# Nanobody substitutions against a Selenomonas DUF1659 protein

The target was a DUF1659 domain-containing protein from Selenomonas.

Target sequence: MRVNQTTNLRIACVTGYDYDKEVCRNINLKVNPDASDEDLLFAANTIAGLQAFPVHSIDRYDNCDLTE

Starting nanobody, numbered sequentially rather than by an antibody scheme: QVQLVESGGGLVQPGGSLRLSCVASGFTDNPGTAHYMGWFRQAPGKEREGLSRILLYRDAKTSYSDSVKGRFTISRDNAKNTVYLQMNSLKPEDTAVYYCARSRRARLLPEYWNYWGQGTQVTVSS

A model of the two together, with the target as the first chain:
Amino acid sequence: MRVNQTTNLRIACVTGYDYDKEVCRNINLKVNPDASDEDLLFAANTIAGLQAFPVHSIDRYDNCDLTE
Amino acid sequence: QVQLVESGGGLVQPGGSLRLSCVASGFTDNPGTAHYMGWFRQAPGKEREGLSRILLYRDAKTSYSDSVKGRFTISRDNAKNTVYLQMNSLKPEDTAVYYCARSRRARLLPEYWNYWGQGTQVTVSS
């Protein structure tokens, strides 16, 4: 059984390049685990629009404990 | 649908110049997300080689392979959804089919590039 669910939203923004490879800075937020992917994407793109760097990726991380 | 169309290829003498164009259409990506347009080439019997790419964002960050750095220049006109490759000091070794491509990744490795044009032939010969 899954318990103690948490969800983190990571917005990686491109701040520069090491040769040809992107260098990113992350904006990390603890979010409502019941939020839909659609709502998280909308929120992430809105937050990203408040800063100067282009978005590399938007990731959802769901974590929980397992119990009997 | 999404499309990339190259133009500007042709026959040119060694030491000459050409300007390639690539018009992108149908892409609806979020303008705040990092997207890249790039130029690749493939000579007969050789693997496709990455030449240059440009970030489609406010500050147009560019990258060049060592084989073309200093001779080729990538640029863009966002109003026309067009990317250019200015090729100067052309050599017979530059003879190839030149491809425009688009990606979410900056690396000039063909496997990271998802959208490709049909290609335009460039021939450098006396």

All structures and binding effects here were model predictions, so experiments might show something different.

## 1. G32L

I evaluated G32L in the binder's CDR1, and the variant was predicted to bind more strongly than the starting sequence. Gly32 had offered only a backbone hydrogen bond to the backbone of target Val55. Leucine kept that bond and also lay against Ala48 and Gly49 in a target helix. Such small residues leave room on a helix surface, which the nonpolar leucine probably filled. This variant became the parent sequence.

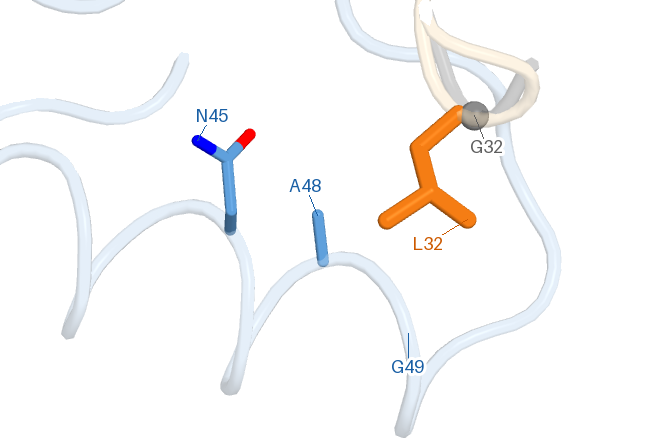
G32L near target Asn45, Ala48 and Gly49, with the old side chain in gray, the new one in orange and target residues in blue. In every panel, a dashed line is a polar contact in that particular model; the text follows the consensus of the predictions, so the two can differ.

## 2. A34L

Checked in silico, A34L in CDR1 looked like a major downgrade. Binder Ala34 had rested against target Pro54 and shared a backbone hydrogen bond with target Val55. With leucine, the complex could not be modelled reliably, so there were no new contacts to interpret. A plausible explanation was that the closely paired backbones left little room for a larger side chain.

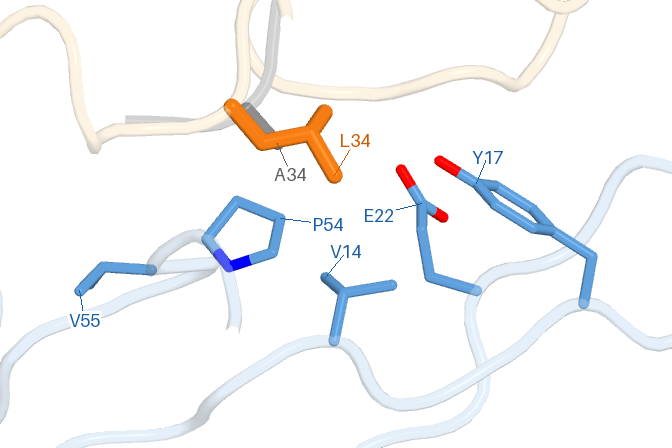
A34L with target Val14, Tyr17, Glu22, Pro54 and Val55.

## 3. R105Q

Next came R105Q in CDR3, which greatly diminished predicted binding. Binder Arg105 had formed a salt bridge with target Glu22 and leaned on target His56. Glutamine instead contacted target Ser57 and Ile58, hydrogen-bonding to the latter's backbone, while binder Ala106 lost its backbone bond to Glu22. The neutral amide's new contacts apparently could not replace the hold around that acidic residue.

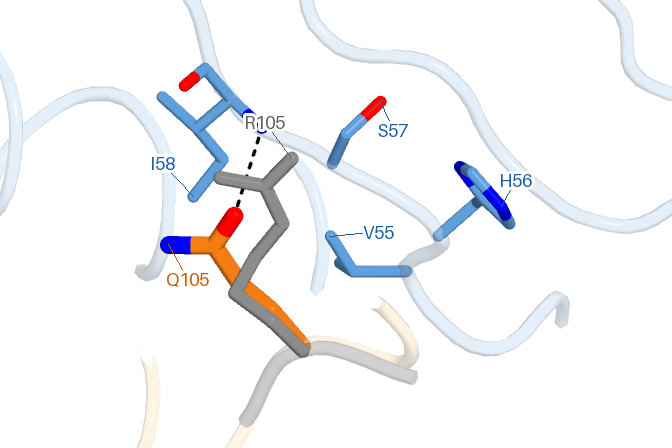
R105Q with target Val55, His56, Ser57 and Ile58, the old binder overlaid on the new pose.

## 4. T33Y

The T33Y variant, another CDR1 change, was built from the parent sequence and was modelled as the stronger binder. Threonine had only grazed target Pro54 and Val55. Tyrosine reached target Asn45, Val55 and Ile58 and hydrogen-bonded to Asn45, which gave up its bond to binder Asn30. Binder Arg104 also gained a bond to the target's Val55 backbone.

A large ring with a polar tip seemed well suited to this mix of aliphatic side chains and an amide. T33Y joined G32L in the parent sequence.

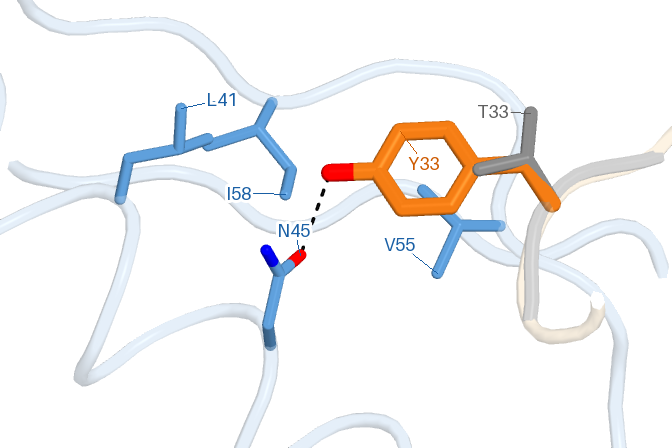
T33Y with target Leu41, Asn45, Val55 and Ile58.

## 5. L55W

For L55W in CDR2, predicted affinity fell. Binder Leu55 had made only glancing contact with target Tyr17 and Pro54. Tryptophan settled against Pro54, but binder Tyr57 lost both its contact with target Phe53 and its hydrogen bond to the target's Ala52 backbone. Binder Leu32 also traded target Gly49 for Asn45. The bulky indole may have made its contact at the cost of displacing other residues.

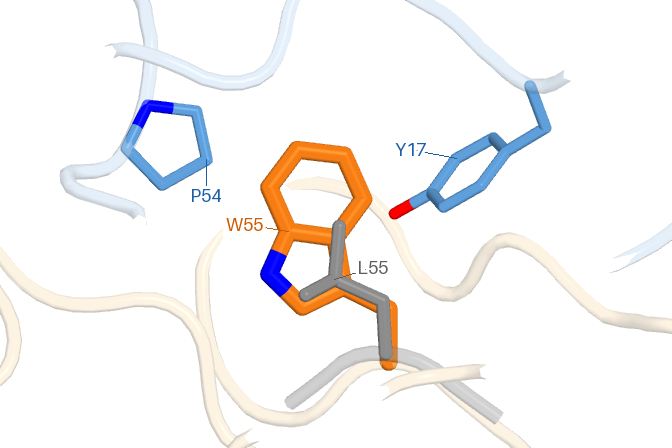
L55W with target Tyr17 and Pro54.

## 6. R58F

With R58F in CDR2, the nanobody was computed to bind more strongly than the parent sequence. Arginine had found no consistent partner, whereas phenylalanine sat against target Phe53 and Pro54. Aromatic rings pair well with each other and with proline, which probably explained the gain.

Binder Tyr57 lost its contacts with target Ala52 and Phe53, and binder Ala34 came off Pro54. In CDR3, Arg105 gained a hydrogen bond to the target's His56 backbone, and Leu108 came to rest against target Asp20. R58F was carried forward alongside G32L and T33Y.

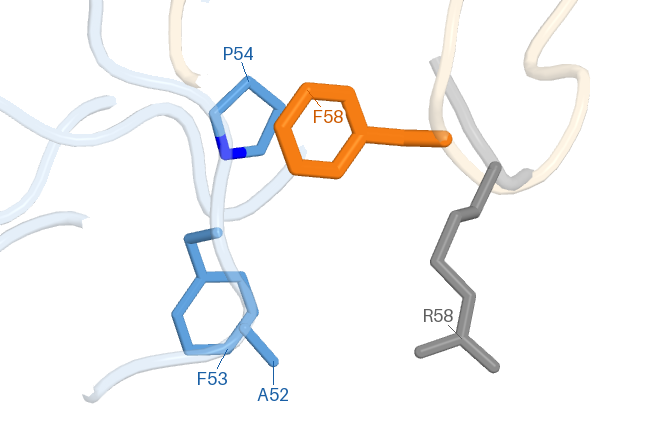
R58F with target Ala52, Phe53 and Pro54.

## 7. R53I

In silico, R53I in CDR2 looked like a downgrade. Binder Arg53 had lain against target Tyr17, while isoleucine merely brushed target Asp20. Binder Tyr36 picked up packing and a hydrogen bond with target Glu22, but binder Arg107 stopped packing against Asp20. Arginine's long chain and flat, charged end suit an aromatic partner, and isoleucine probably lacked the reach.

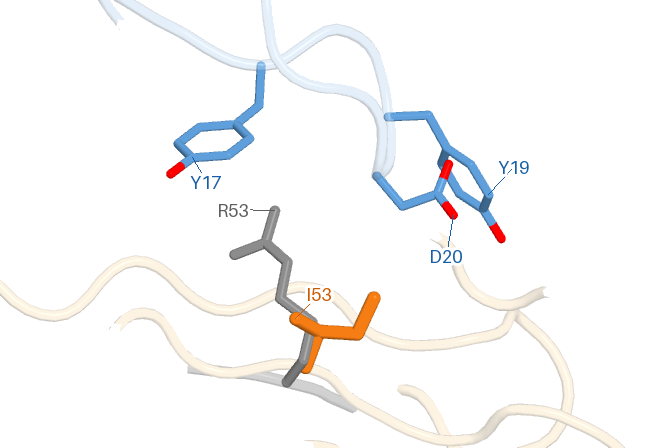
R53I with target Tyr17, Tyr19 and Asp20.

## 8. Y33I

When Y33I was examined, modelled binding was diminished. Isoleucine retained contact with target Val55 but lost Ile58 and Asn45, including the hydrogen bond. Binder Asn30 recovered its bond to Asn45, and binder Arg53 bonded to the target's Asp20 backbone, while the two CDR3 contacts gained with R58F disappeared. Hydrophobicity alone seemed insufficient without the length to reach the helix.

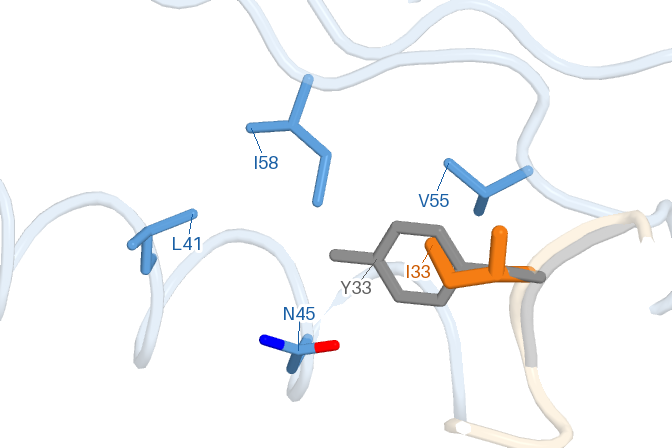
Y33I with target Leu41, Asn45, Val55 and Ile58.

## 9. A34P

Built from the parent sequence, the A34P variant was predicted to be a far weaker binder. Alanine's remaining contact had been its backbone hydrogen bond with target Val55, and the proline variant gave no trustworthy binding arrangement. Proline lacks an amide hydrogen and restricts backbone geometry, either of which could have spoiled that pairing.

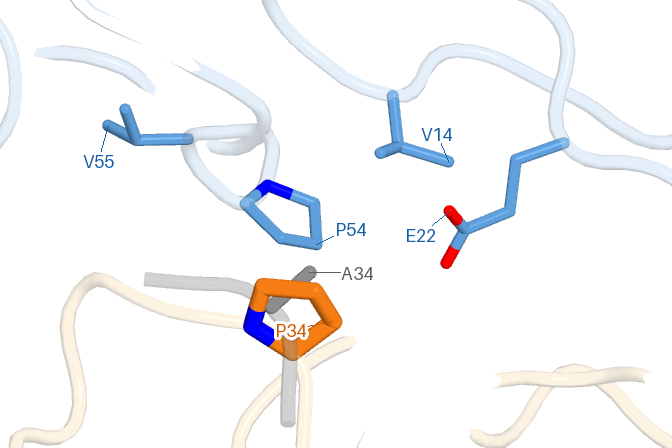
A34P with target Val14, Glu22, Pro54 and Val55.

## 10. Y36V

For Y36V in CDR1, computed affinity fell steeply. Binder Tyr36 had both packed against target Tyr17 and hydrogen-bonded to it, whereas valine made no lasting contact. Binder Arg105 also lost its hold on target His56, and framework Ser63 lost contact with target Asp20. Removing the ring and hydroxyl therefore appeared to loosen the surrounding interface as well.

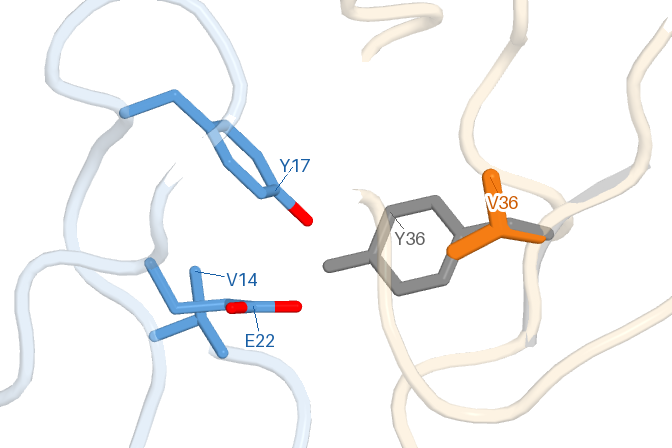
Y36V with target Val14, Tyr17 and Glu22.

## 11. Y33V

I evaluated Y33V, and this binder was expected to bind more weakly than the parent sequence. Where tyrosine had spanned target Asn45, Val55 and Ile58, valine scarcely reached Val55. Binder Asn30 again bonded to Asn45, but binder Arg105 let go of target His56, and binder Leu108 no longer packed against target Asp20. Threonine, isoleucine and valine all trailed tyrosine, suggesting that short, beta-branched side chains could not bridge this gap.

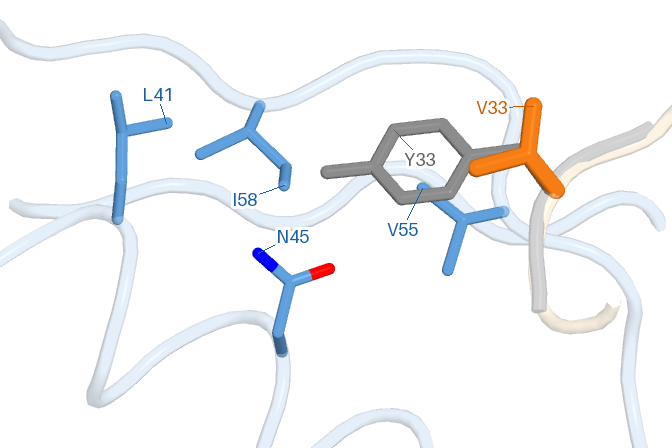
Y33V with target Leu41, Asn45, Val55 and Ile58.

## 12. R53V

A computational check of R53V pointed to a downgrade. Arginine's contact with target Tyr17 vanished, and valine found no stable replacement. Binder Ala106 also came away from Tyr17, and binder Ser63 from target Asp20. As with isoleucine here, binder Tyr36 gained interactions with target Glu22, which apparently did not make up for leaving Tyr17 less covered.

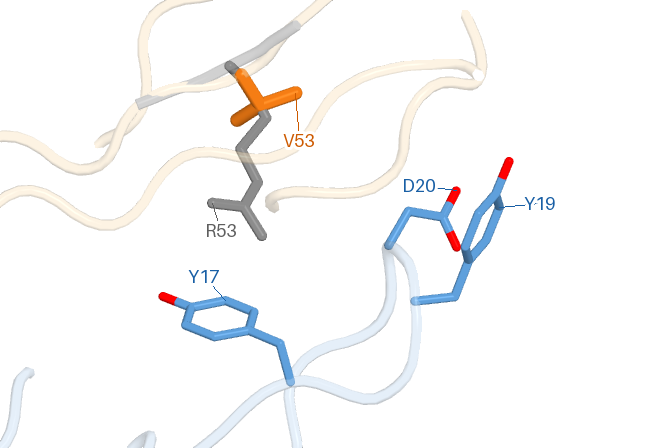
R53V with target Tyr17, Tyr19 and Asp20.

## 13. L55E

The L55E substitution diminished predicted binding. In the current parent sequence, binder Leu55 rested on target Pro54. Glutamate exchanged that contact for a hydrogen bond to target Tyr17, and binder Arg105 lost its bond to the target's His56 backbone. Stripping water from a carboxylate is costly, and the new bond probably did not repay both that cost and the lost nonpolar contact.

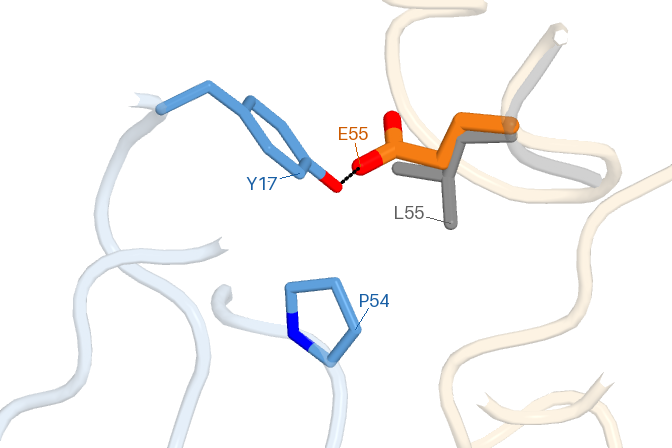
L55E with target Tyr17 and Pro54.

## 14. L55I

The L55I variant was modelled as neither clearly stronger nor weaker than the parent sequence. Isoleucine sat against target Pro54 as leucine had, with no contact changes elsewhere. Taken with tryptophan and glutamate, this suggested that moderate size and nonpolar character mattered more than the exact branching. The parent sequence kept leucine.

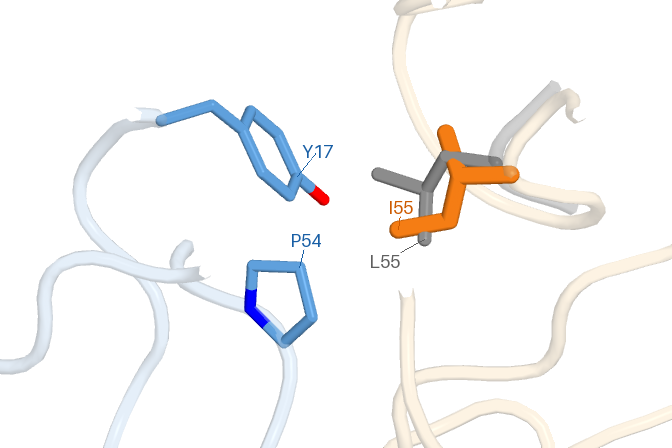
L55I with target Tyr17 and Pro54.

## 15. A34M

For A34M, predicted affinity dropped sharply. Methionine preserved alanine's backbone bond with target Val55 and added contacts with target Glu22 and His56, while binder Tyr36 gained a hydrogen bond to Glu22. However, binder Arg53 and Ser63 lost target Tyr17 and Asp20, respectively, and binder Arg105 lost its bond to the His56 backbone. Fitting in the longer side chain seemed to disturb its surroundings, consistent with the poor tolerance of leucine and proline here.

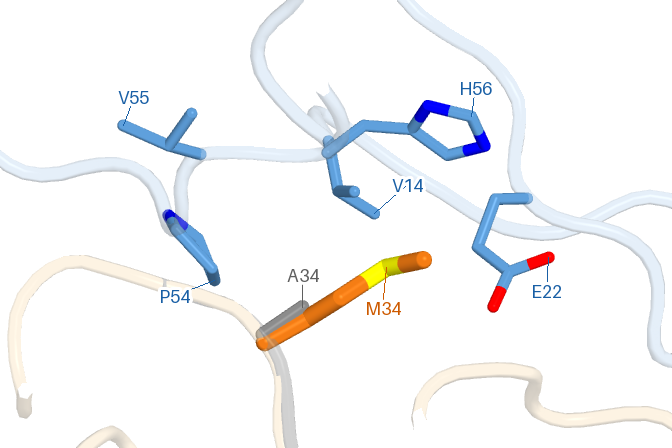
A34M with target Val14, Glu22, Pro54, Val55 and His56.

## 16. N30R

With N30R in CDR1, the nanobody was computed to bind more weakly than the parent sequence. Both asparagine and arginine only skimmed target Asn45, and no other contacts changed. The contacts did not explain this result.

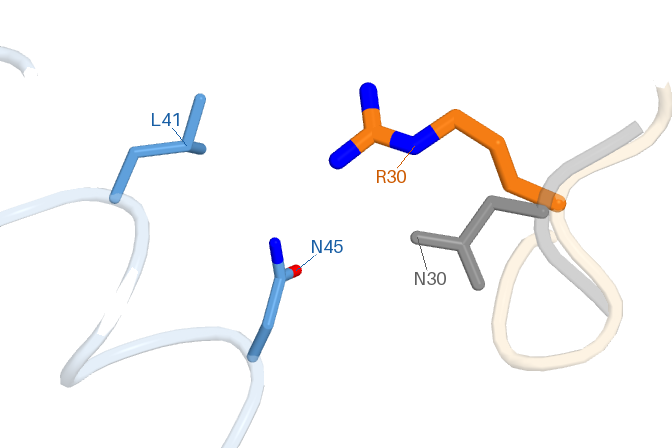
N30R with target Leu41 and Asn45.

## 17. F58L

Checked in silico, F58L looked like a step down. Leucine kept phenylalanine's contact with target Pro54 but lost target Phe53, although binder Ala34 regained its contact with Pro54. Of the three residues tried at binder position 58, only phenylalanine covered both target rings, which probably accounted for its advantage.

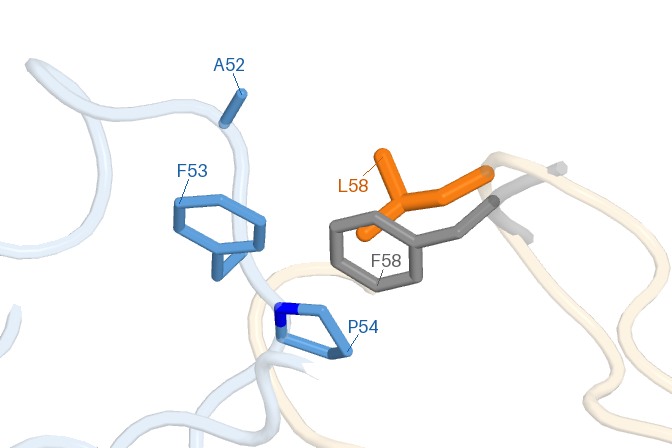
F58L with target Ala52, Phe53 and Pro54.

## The final design and what the target wanted

The best design carried G32L, T33Y and R58F. It was predicted to bind far better than the starting nanobody, and its interface was modelled with confidence.

Final sequence: QVQLVESGGGLVQPGGSLRLSCVASGFTDNPLYAHYMGWFRQAPGKEREGLSRILLYFDAKTSYSDSVKGRFTISRDNAKNTVYLQMNSLKPEDTAVYYCARSRRARLLPEYWNYWGQGTQVTVSS

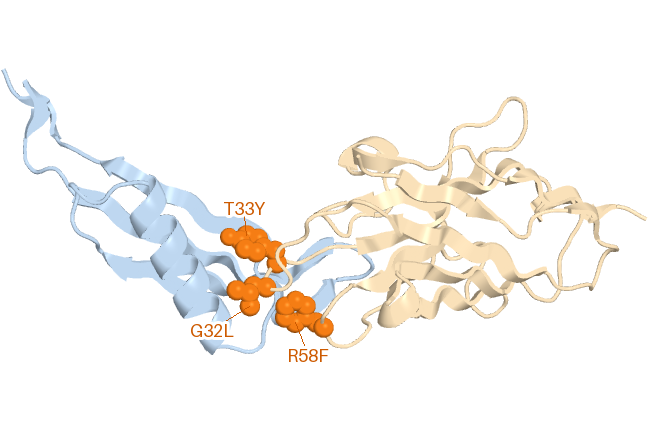
The whole final complex, with the target in pale blue, the binder in pale orange and side chains that differ from the start as orange spheres.

The predictions favored a CDR1 that paired its backbone with target Val55 through binder positions 32 and 34. Around that pairing, they preferred a nonpolar leucine at 32 to cover target Ala48 and Gly49, a tyrosine at 33 to span target Asn45, Val55 and Ile58, and a small alanine at 34. In CDR2, they favored a medium aliphatic residue at 55 against target Pro54 and an aromatic ring at 58 against target Phe53 and Pro54.

Around target Tyr17, the preferred binder residues were the long-reaching Tyr36 and Arg53. In CDR3, arginine was strongly favored over glutamine at 105, although in the final model it engaged target His56 without its initial salt bridge. Binder Lys61, Ser63, Arg104 and residues 106 to 108 also contacted the target but were never varied, so their preferences remained unknown.

The changes most worth avoiding, by these predictions, were extra bulk or proline at binder position 34 and the loss of Tyr36 or Arg105. Smaller but clear penalties came with short branched residues at 33 or 53, tryptophan or glutamate at 55, leucine at 58 and arginine at 30.